The starting design was a 94-residue helical minibinder aimed at a zinc-ribbon domain-containing protein from Katanobacteria. All structures and binding outcomes here were computed, and none came from an assay.

Target sequence: MNITCVSCQKLISDDSKFCEHCGEKVQHKEPEHKKTDGIKFSTKSKEASKVVDHLEFLGYSISDNGSKDDLVKFIAFHKVKNNLFVNYSPATGFIVYTMFSLNQEKISKKRKELLEILNKANNFTHLCAFSISEGEQPSLISATWYPPEYSKSTFSDFLDLFEQDTRRGLNTEGLTEFG

Starting design: SFDDLMEAFRSGGSLEEVLRLLDERTAEYAADVPEDARRRIRRRAHKMRILIILAYQIRADNGGDSAPIEGMQDFTELLAGNVMAIHDIAIAAS

In silico complex, binder last:
């Protein structure tokens, strides 16, 4: 799985000890949010709770991301894997996505080219929809969907397929130019 | 065509209405094509579904129904790219 080097901002393998591009030691991202200080994330949604429990079993730490009404939103932080953003409602199911840093100067100069590359990535991927976040400093998004009813027998395979398909999309020709 | 879906999305129509239009227009494109093309059309439509839901969740964070889709230009362009891909698949299969 690819991550970004904090020093040169280029995509690198998540199991690298040193960035292959600049030689900087790869630092595992400390959670940028405050740790919950021992407060465990909880929700009244039974389906979202099952996904939270499964992610915690896999080593993620869960933090609320602005849940309100029937929309459950959380971030699953991991020491070595990319963080996962999860939005859930019974009406739409789970949207699961990850975000990658982009070079903002290159985006501002070549935004149309980036969007054309993302449309190409969306032709190659099976599950993931590639996009960029809105705002002044957009990030690359890889997003997918999981049904509103959690199944223990399918969820682990779903996460594996999402990671594989994200890597497939990240390998789209021209995309690393924006890293 | 997906013109009515794109207009509903840009004008901030309800998520339910936009997703209904997605399903209906996808079925229209998928009806007259070989199974291989049908699978490819449905795959791209599934990505449109993901993008639409995500965009509406972001809009809800920014003030609900009053948030302008204007801050969603990149999502709109990527949706249009998926629409063109579906159209191209259908044309090539005819």
């Amino acid at each position: 799985m690819n991550i970004t080097c904090v020093s040169c901002q280029k995509l690198i393998s998540d199991d690298s000890k040193f960035c292959e591009h600049c030689g900087e030691k790869v630092q595992h991202k400390e959670p940028e949010h405050k740790k919950t200080d021992g407060i465990k994330f909880s929700t009244k949604s039974k389906e979202a709770s099952k996904v939270v429990d499964h992610l915690e079993f896999l080593g993620y730490s869960i933090s609320d991301n602005g849940s309100k009404d029937d929309l459950v939103k959380f971030i699953a932080f991991h020491k070595v894997k990319n963080n996962l953003f999860v939005n859930y409602s019974p009406a739409t199911g789970f949207i699961v996505y990850t975000m990658f840093s982009l070079n903002q100067e290159k985006i501002s100069k070549k935004r149309k080219e980036l969007l054309e590359i993302l449309n190409k990535a969306n032709n190659f991927t099976h599950l993931c929809a590639f996009s960029i976040s809105e705002g002044e400093q957009p990030s690359l998004i890889s997003a997918t969907w999981y049904p509103p009813e959690y199944s223990k027998s399918t969820f682990s395979d779903f996460l594996d397929l999402f990671e594989q398909d994200t890597r497939r999309g990240l390998n789209t020709e021209g995309l690393t130019e924006f890293g | 065509s997906f013109d009515d879906l794109m207009e509903a999305f840009r004008s901030g129509g309800s998520l339910e209405e936009v997703l209904r239009l997605l399903d209906e227009r996808t079925a229209e494109y998928a009806a007259d094509v070989p199974e291989d093309a049908r699978r490819r059309i449905r795959r791209r439509a599934h990505k449109m579904r993901i993008l639409i839901i995500l965009a509406y969740q972001i809009r809800a964070d920014n003030g609900g129904d009053s948030a302008p889709i204007e801050g969603m230009q990149d999502f709109t362009e990527l949706l249009a790219g998926n629409v063109m891909a579906i159209h191209d698949i259908a044309i090539a299969a005819s």

Helix 3 of the binder lay across the target's strands and an adjoining loop, with Ile50, Leu51, Ile53 and Leu54 providing a nonpolar core, Lys47 making hydrogen bonds and Asp61 pairing with target Lys73. Helix 4 rested against the target helix carrying Arg111 and Leu115. Each variant was built on the best design so far, called the parent.

Judged against the parent, leucine 15 to valine, lysine 47 to valine, glutamate 77 to arginine and leucine 78 to phenylalanine together conferred greatly diminished predicted binding. In helix 3, Val47 could not replace the lysine's hydrogen bonds to target Asn122 and Thr125. In helix 4, Arg77 brought a positive charge near target Arg111. Either could have hurt, though neither was tested alone. Phe78 kept the leucine's partners, and Val15 in helix 2 settled against target Thr92.

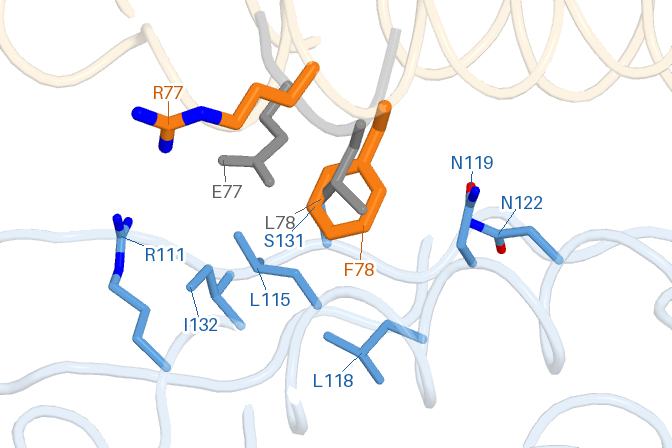
Binder leucine 78 to phenylalanine and glutamate 77 to arginine near target Arg111, Leu115 and Leu118, with old side chains gray, new ones orange and target residues blue. The close-ups each come from a single predicted structure, whose polar contacts are dashed; the discussion ignores those that don't recur across predictions.

Against the target, glycine 81 to alanine made for an essentially unchanged binder in the prediction. The added methyl group on helix 4 reached target Asn119, which the glycine had only grazed, but this small contact apparently counted for little.

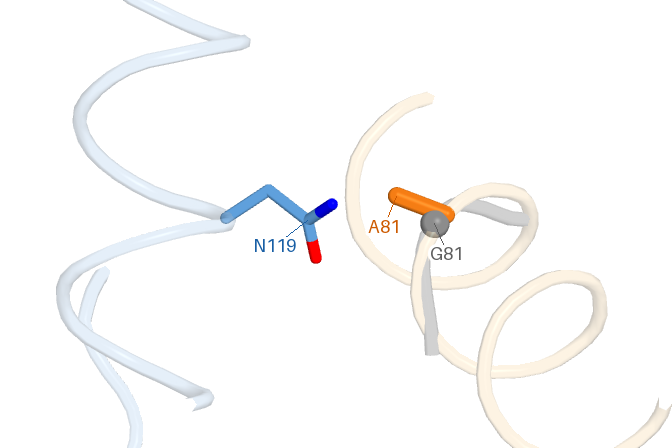
Binder glycine 81 to alanine beside target Asn119.

Were the binder to take on arginine 43 to leucine, glycine 71 to arginine, aspartate 74 to asparagine and glutamate 77 to tryptophan, the expected result would be little change in binding. Asn74 gave up the salt bridge to target Arg111 but turned a like-charge approach to target Glu134 into a hydrogen bond. Trp77 spread over target Lys112, Leu115 and Glu116. Leu43 kept the contact with target His126, and Arg71 stayed peripheral. Gains and losses may have cancelled.

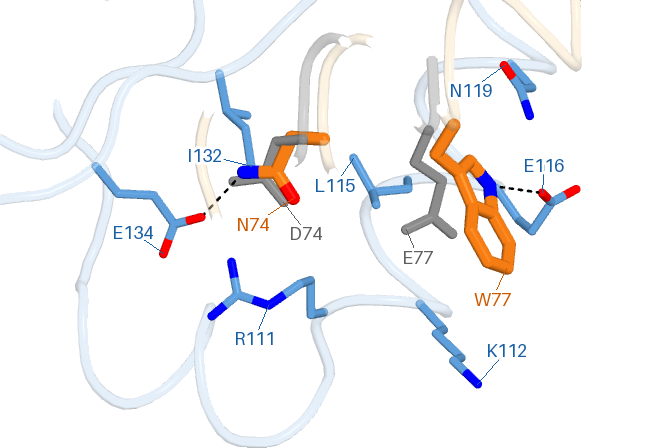
Binder aspartate 74 to asparagine and glutamate 77 to tryptophan near target Arg111, Leu115, Glu116 and Glu134.

In the models, alanine 31 to lysine, arginine 44 to glutamine, aspartate 74 to glutamate and phenylalanine 75 to isoleucine appeared jointly neutral for binding. Gln44 still hydrogen-bonded to the backbone of target Asn122 and added a bond to target Asn123. Glu74 retained both the salt bridge and the unfavorable nearness to target Glu134. Position 31 lay in a loop off the interface, and position 75 only skimmed the target with either side chain.

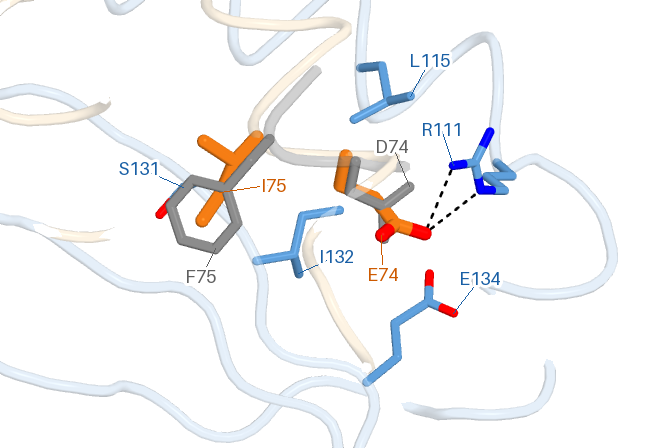
Binder aspartate 74 to glutamate and phenylalanine 75 to isoleucine near target Arg111, Ser131 and Glu134.

Compared with the parent, arginine 44 to glutamine, lysine 47 to tyrosine, glycine 71 to serine and phenylalanine 75 to lysine conferred diminished predicted binding. Tyr47 made extensive contact with the target loop from Thr125 to Cys128 but lost the lysine's bond to the backbone of target Asn122. Lys75 bonded to the backbone of target Ile132, Ser71 was clear of the target, and Gln44 behaved as before. The contacts did not readily explain the decline, though a lysine may suit backbone carbonyls better than a bulky ring does.

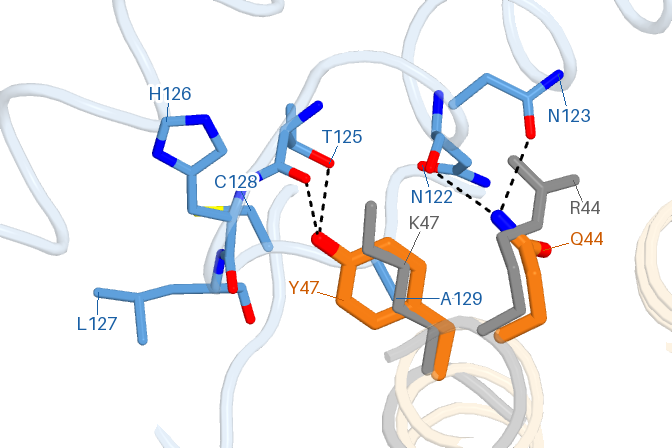
Binder lysine 47 to tyrosine and arginine 44 to glutamine beside target Asn122, Asn123 and Thr125 through Ala129.

Phenylalanine 75 to asparagine made for a binder predicted to be about as good as the parent. Both side chains only brushed target Ser131 and Ile132, which suggested that the ring had contributed little.

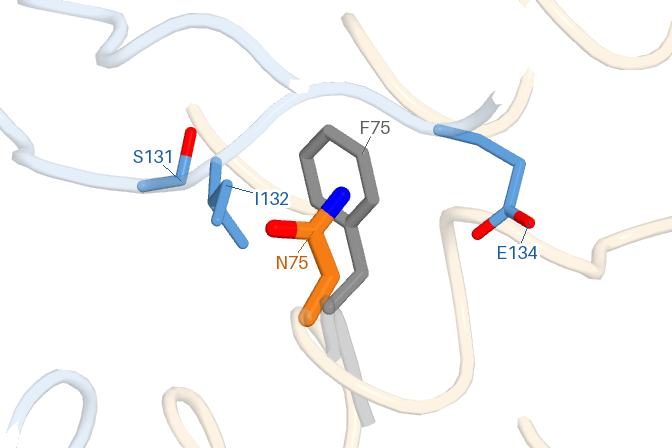
Binder phenylalanine 75 to asparagine near target Ser131 and Ile132.

Were leucine 54 changed to tyrosine, no real change in binding would be expected. Tyr54 lay against target Tyr97 and Ile141, as the leucine had. This patch of strand seemed to accept an aromatic ring without rewarding the extra size.

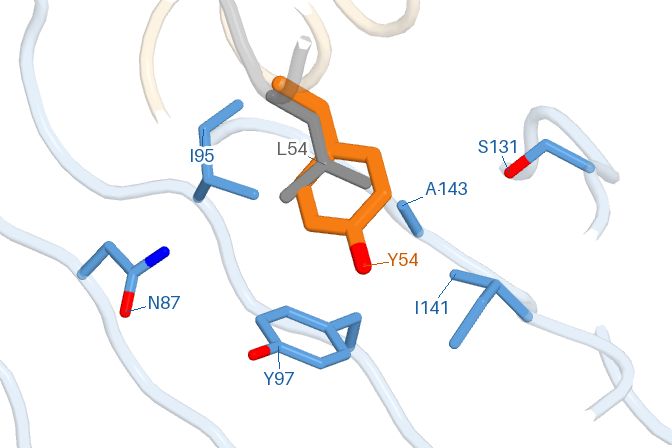
Binder leucine 54 to tyrosine facing target Tyr97 and Ile141.

By the calculations, arginine 44 to methionine, isoleucine 50 to serine, glutamine 57 to tryptophan and phenylalanine 75 to asparagine appeared to boost binding. Trp57 traded the glutamine's hydrogen bond to target Asn87 for broad contact with target Leu71, Lys73, Asn87 and Tyr88, as a large flat ring can do. Ser50 gave up some nonpolar contact but hydrogen-bonded to the backbone of target Trp145, while nearby binder His46 gained a bond to target Thr144. Met44 kept only the contact with target Asn123, and Asn75 remained marginal. This variant could not apportion the credit, and all four edits passed into the new parent.

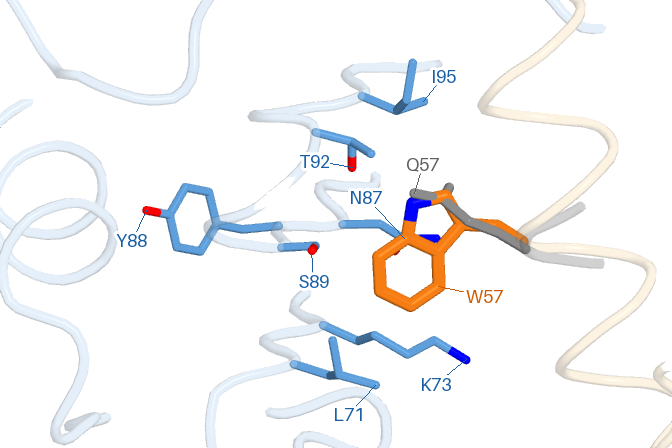
Binder glutamine 57 to tryptophan among target Leu71, Lys73, Asn87 and Tyr88.

Judged against this parent, serine 50 to isoleucine conferred diminished predicted binding. The reversion restored contact with target Ala129 and Ala143 but removed the serine's bond to the backbone of target Trp145. Binder His46 also lost its bonds to target Thr144 and Trp145. This isolated position 50, where a small hydroxyl side chain probably helped by satisfying the strand's backbone and leaving the histidine room to do likewise.

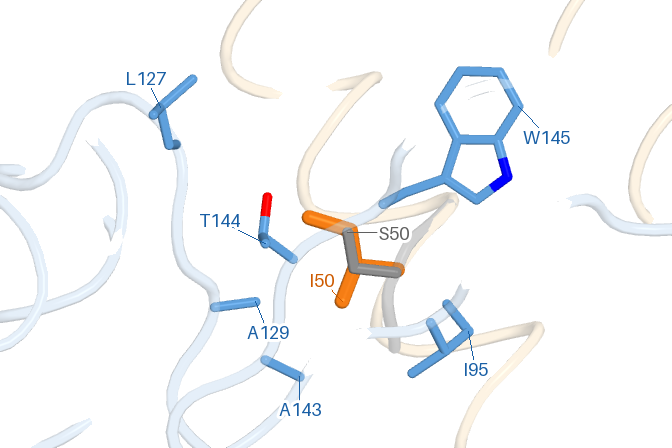
Binder serine 50 to isoleucine near target Ala129, Ala143, Thr144 and Trp145.

Against the target, leucine 19 to glycine, arginine 49 to histidine, aspartate 61 to asparagine and leucine 78 to methionine made for a much worse predicted binder. Asn61 forfeited the salt bridge to target Lys73. Met78 lost touch with target Leu115 and Asn119, and binder Asp74 lost its salt bridge too. His49 still met target Trp145. Gly19 was off the interface, but glycine may have destabilized helix 2. No single cause could be separated out.

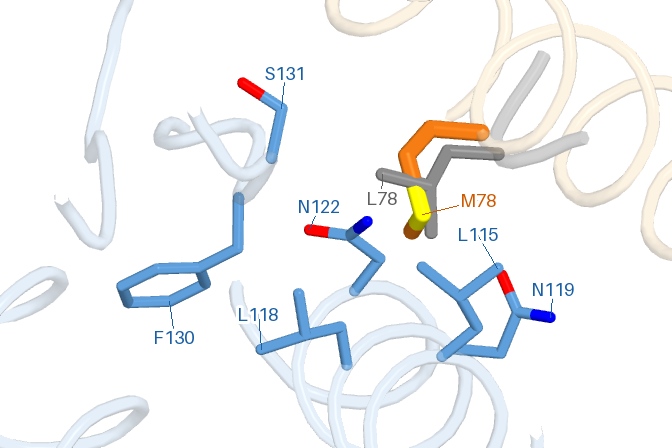
Binder leucine 78 to methionine near target Leu115, Leu118, Asn119 and Ser131.

Were the binder to take on glycine 71 to arginine, predicted binding would stay about the same. The glycine had sat just within reach of target Glu134, but the arginine formed no lasting contact with it. A nearby opposite charge did not guarantee a salt bridge.

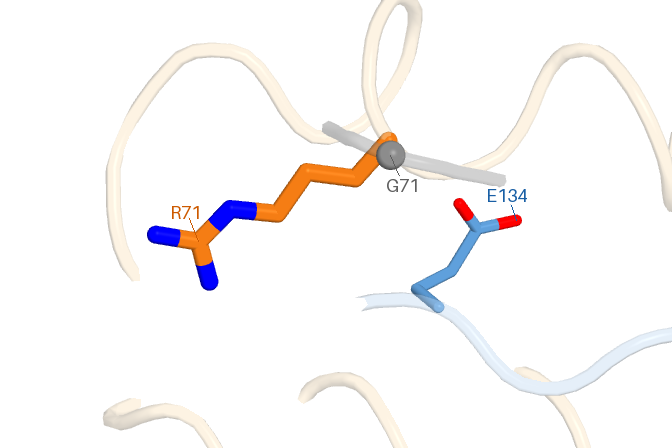
Binder glycine 71 to arginine near target Glu134.

In the models, leucine 19 to isoleucine appeared neutral for binding. The leucine had only grazed target Thr92, so little was lost when the similarly nonpolar isoleucine no longer reached it.

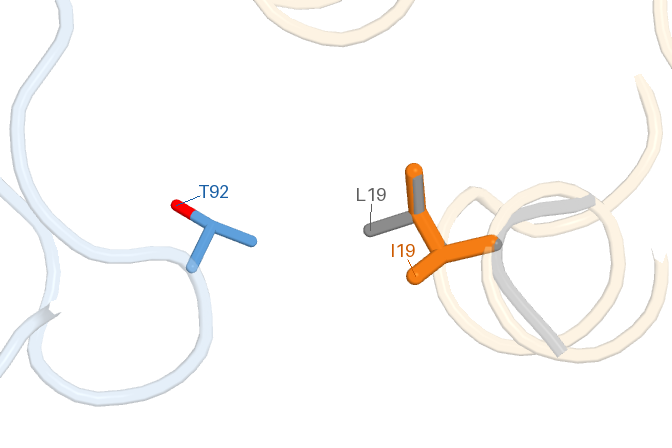
Binder leucine 19 to isoleucine near target Thr92.

Relative to the parent, serine 50 to aspartate, isoleucine 53 to phenylalanine, glutamate 77 to phenylalanine and leucine 78 to tyrosine conferred greatly diminished predicted binding. The complex could not be modelled reliably, so the new contacts were unknown. Plausibly, a charge was hard to bury beside target Thr144, or the rings crowded the surfaces around target Ile95 and Leu115.

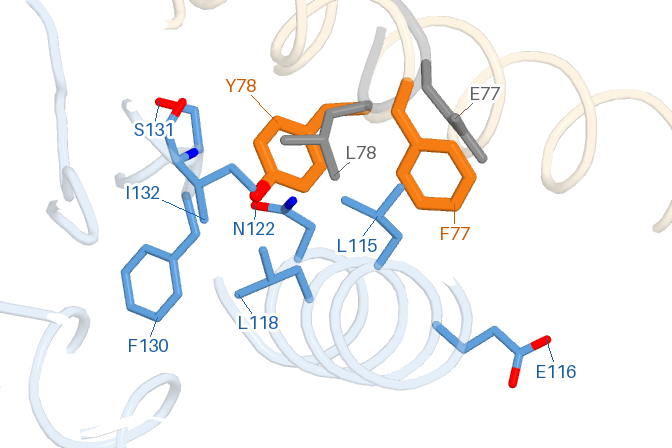
Binder leucine 78 to tyrosine and glutamate 77 to phenylalanine with target Leu115, Glu116 and Leu118.

Histidine 87 to tyrosine made for a better predicted binder, and this variant became the parent. Neither side chain at this helix 4 position held any contact with the target. Elsewhere, binder Lys47 gained a bond to the backbone of target Cys128 and binder Leu51 reached target Ser131, while binder His46 lost its bond to target Thr144. The effect was presumably indirect, perhaps through the binder's own packing, and the contacts did not settle its cause.

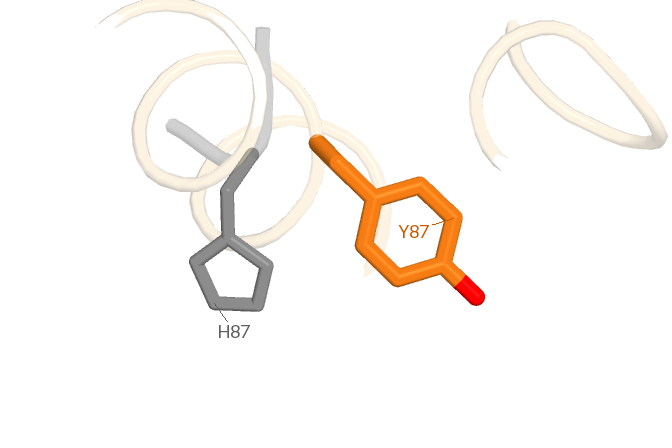
Binder histidine 87 to tyrosine, with no target residue close enough to be drawn.

Were aspartate 74 changed to lysine, the expected result would be little change in binding. Lys74 lost the salt bridge to target Arg111 but still leaned on target Leu115. Since even charge reversal was tolerated, that bridge was probably worth little, in keeping with the earlier asparagine and glutamate variants.

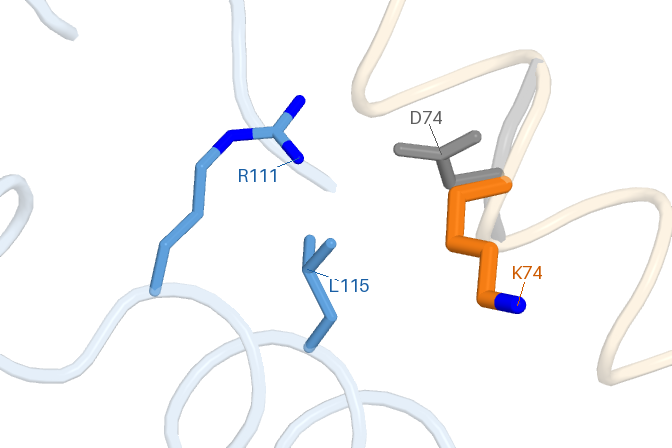
Binder aspartate 74 to lysine beside target Arg111 and Leu115.

By the calculations, leucine 19 to methionine, arginine 43 to leucine, leucine 54 to asparagine and glutamate 70 to glutamine appeared to compromise binding severely. Asn54 withdrew from target Ile95 and Tyr97 and scarcely reached target Ile141, and binder Lys47 lost some of its hydrogen bonds. Leu43 still met target His126, Met19 was off the interface, and Gln70 exchanged a like-charge approach to target Glu134 for contact with target Arg111. A short polar group on a nonpolar patch made Asn54 the likeliest cause, although it was not isolated.

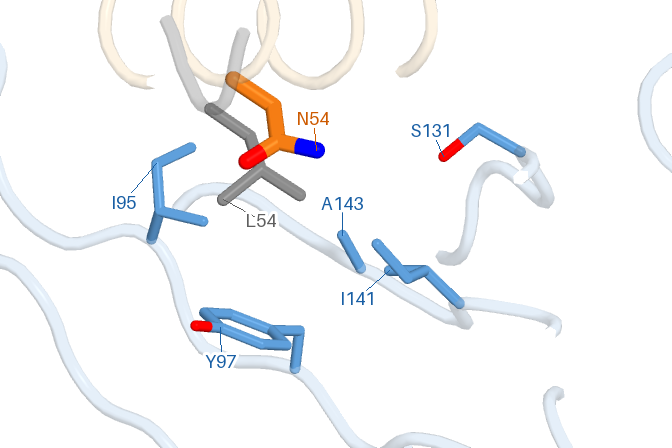
Binder leucine 54 to asparagine facing target Ile95, Tyr97 and Ile141.

The best design overall carried arginine 44 to methionine, isoleucine 50 to serine, glutamine 57 to tryptophan, phenylalanine 75 to asparagine and histidine 87 to tyrosine. It was predicted to bind far better than the starting design, with a confidently modelled interface.

Final design: SFDDLMEAFRSGGSLEEVLRLLDERTAEYAADVPEDARRRIRRMAHKMRSLIILAYWIRADNGGDSAPIEGMQDNTELLAGNVMAIYDIAIAAS

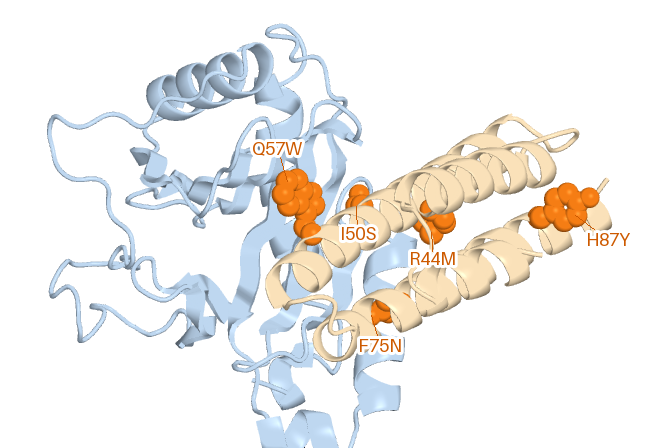
The whole final complex, with the target pale blue, the binder pale orange and side chains that differ from the start as orange spheres.

The predictions favored a binder whose helix 3 combined nonpolar packing with hydrogen bonds to the target's backbone. The clearest preference was for serine over isoleucine at binder position 50, beside target Thr144 and Trp145. Leucine or tyrosine at 54 covered target Tyr97 and Ile141, with nonpolar Leu51 and Ile53 alongside. Evidence from combined edits also supported lysine at 47 for the backbone around target Asn122 and Thr125, tryptophan at 57 near target Leu71 and Tyr88, and aspartate at 61 opposite target Lys73. On helix 4, the predictions favored keeping leucine at 78 against target Leu115, and tyrosine at 87 despite its lack of direct contact. Binder positions 71, 74, 75 and 81 tolerated change without gain from any single edit. The edits to avoid, each seen only in combination, were replacing Lys47 or Leu78, neutralizing Asp61, and placing a charge at 50 or a short polar side chain at 54.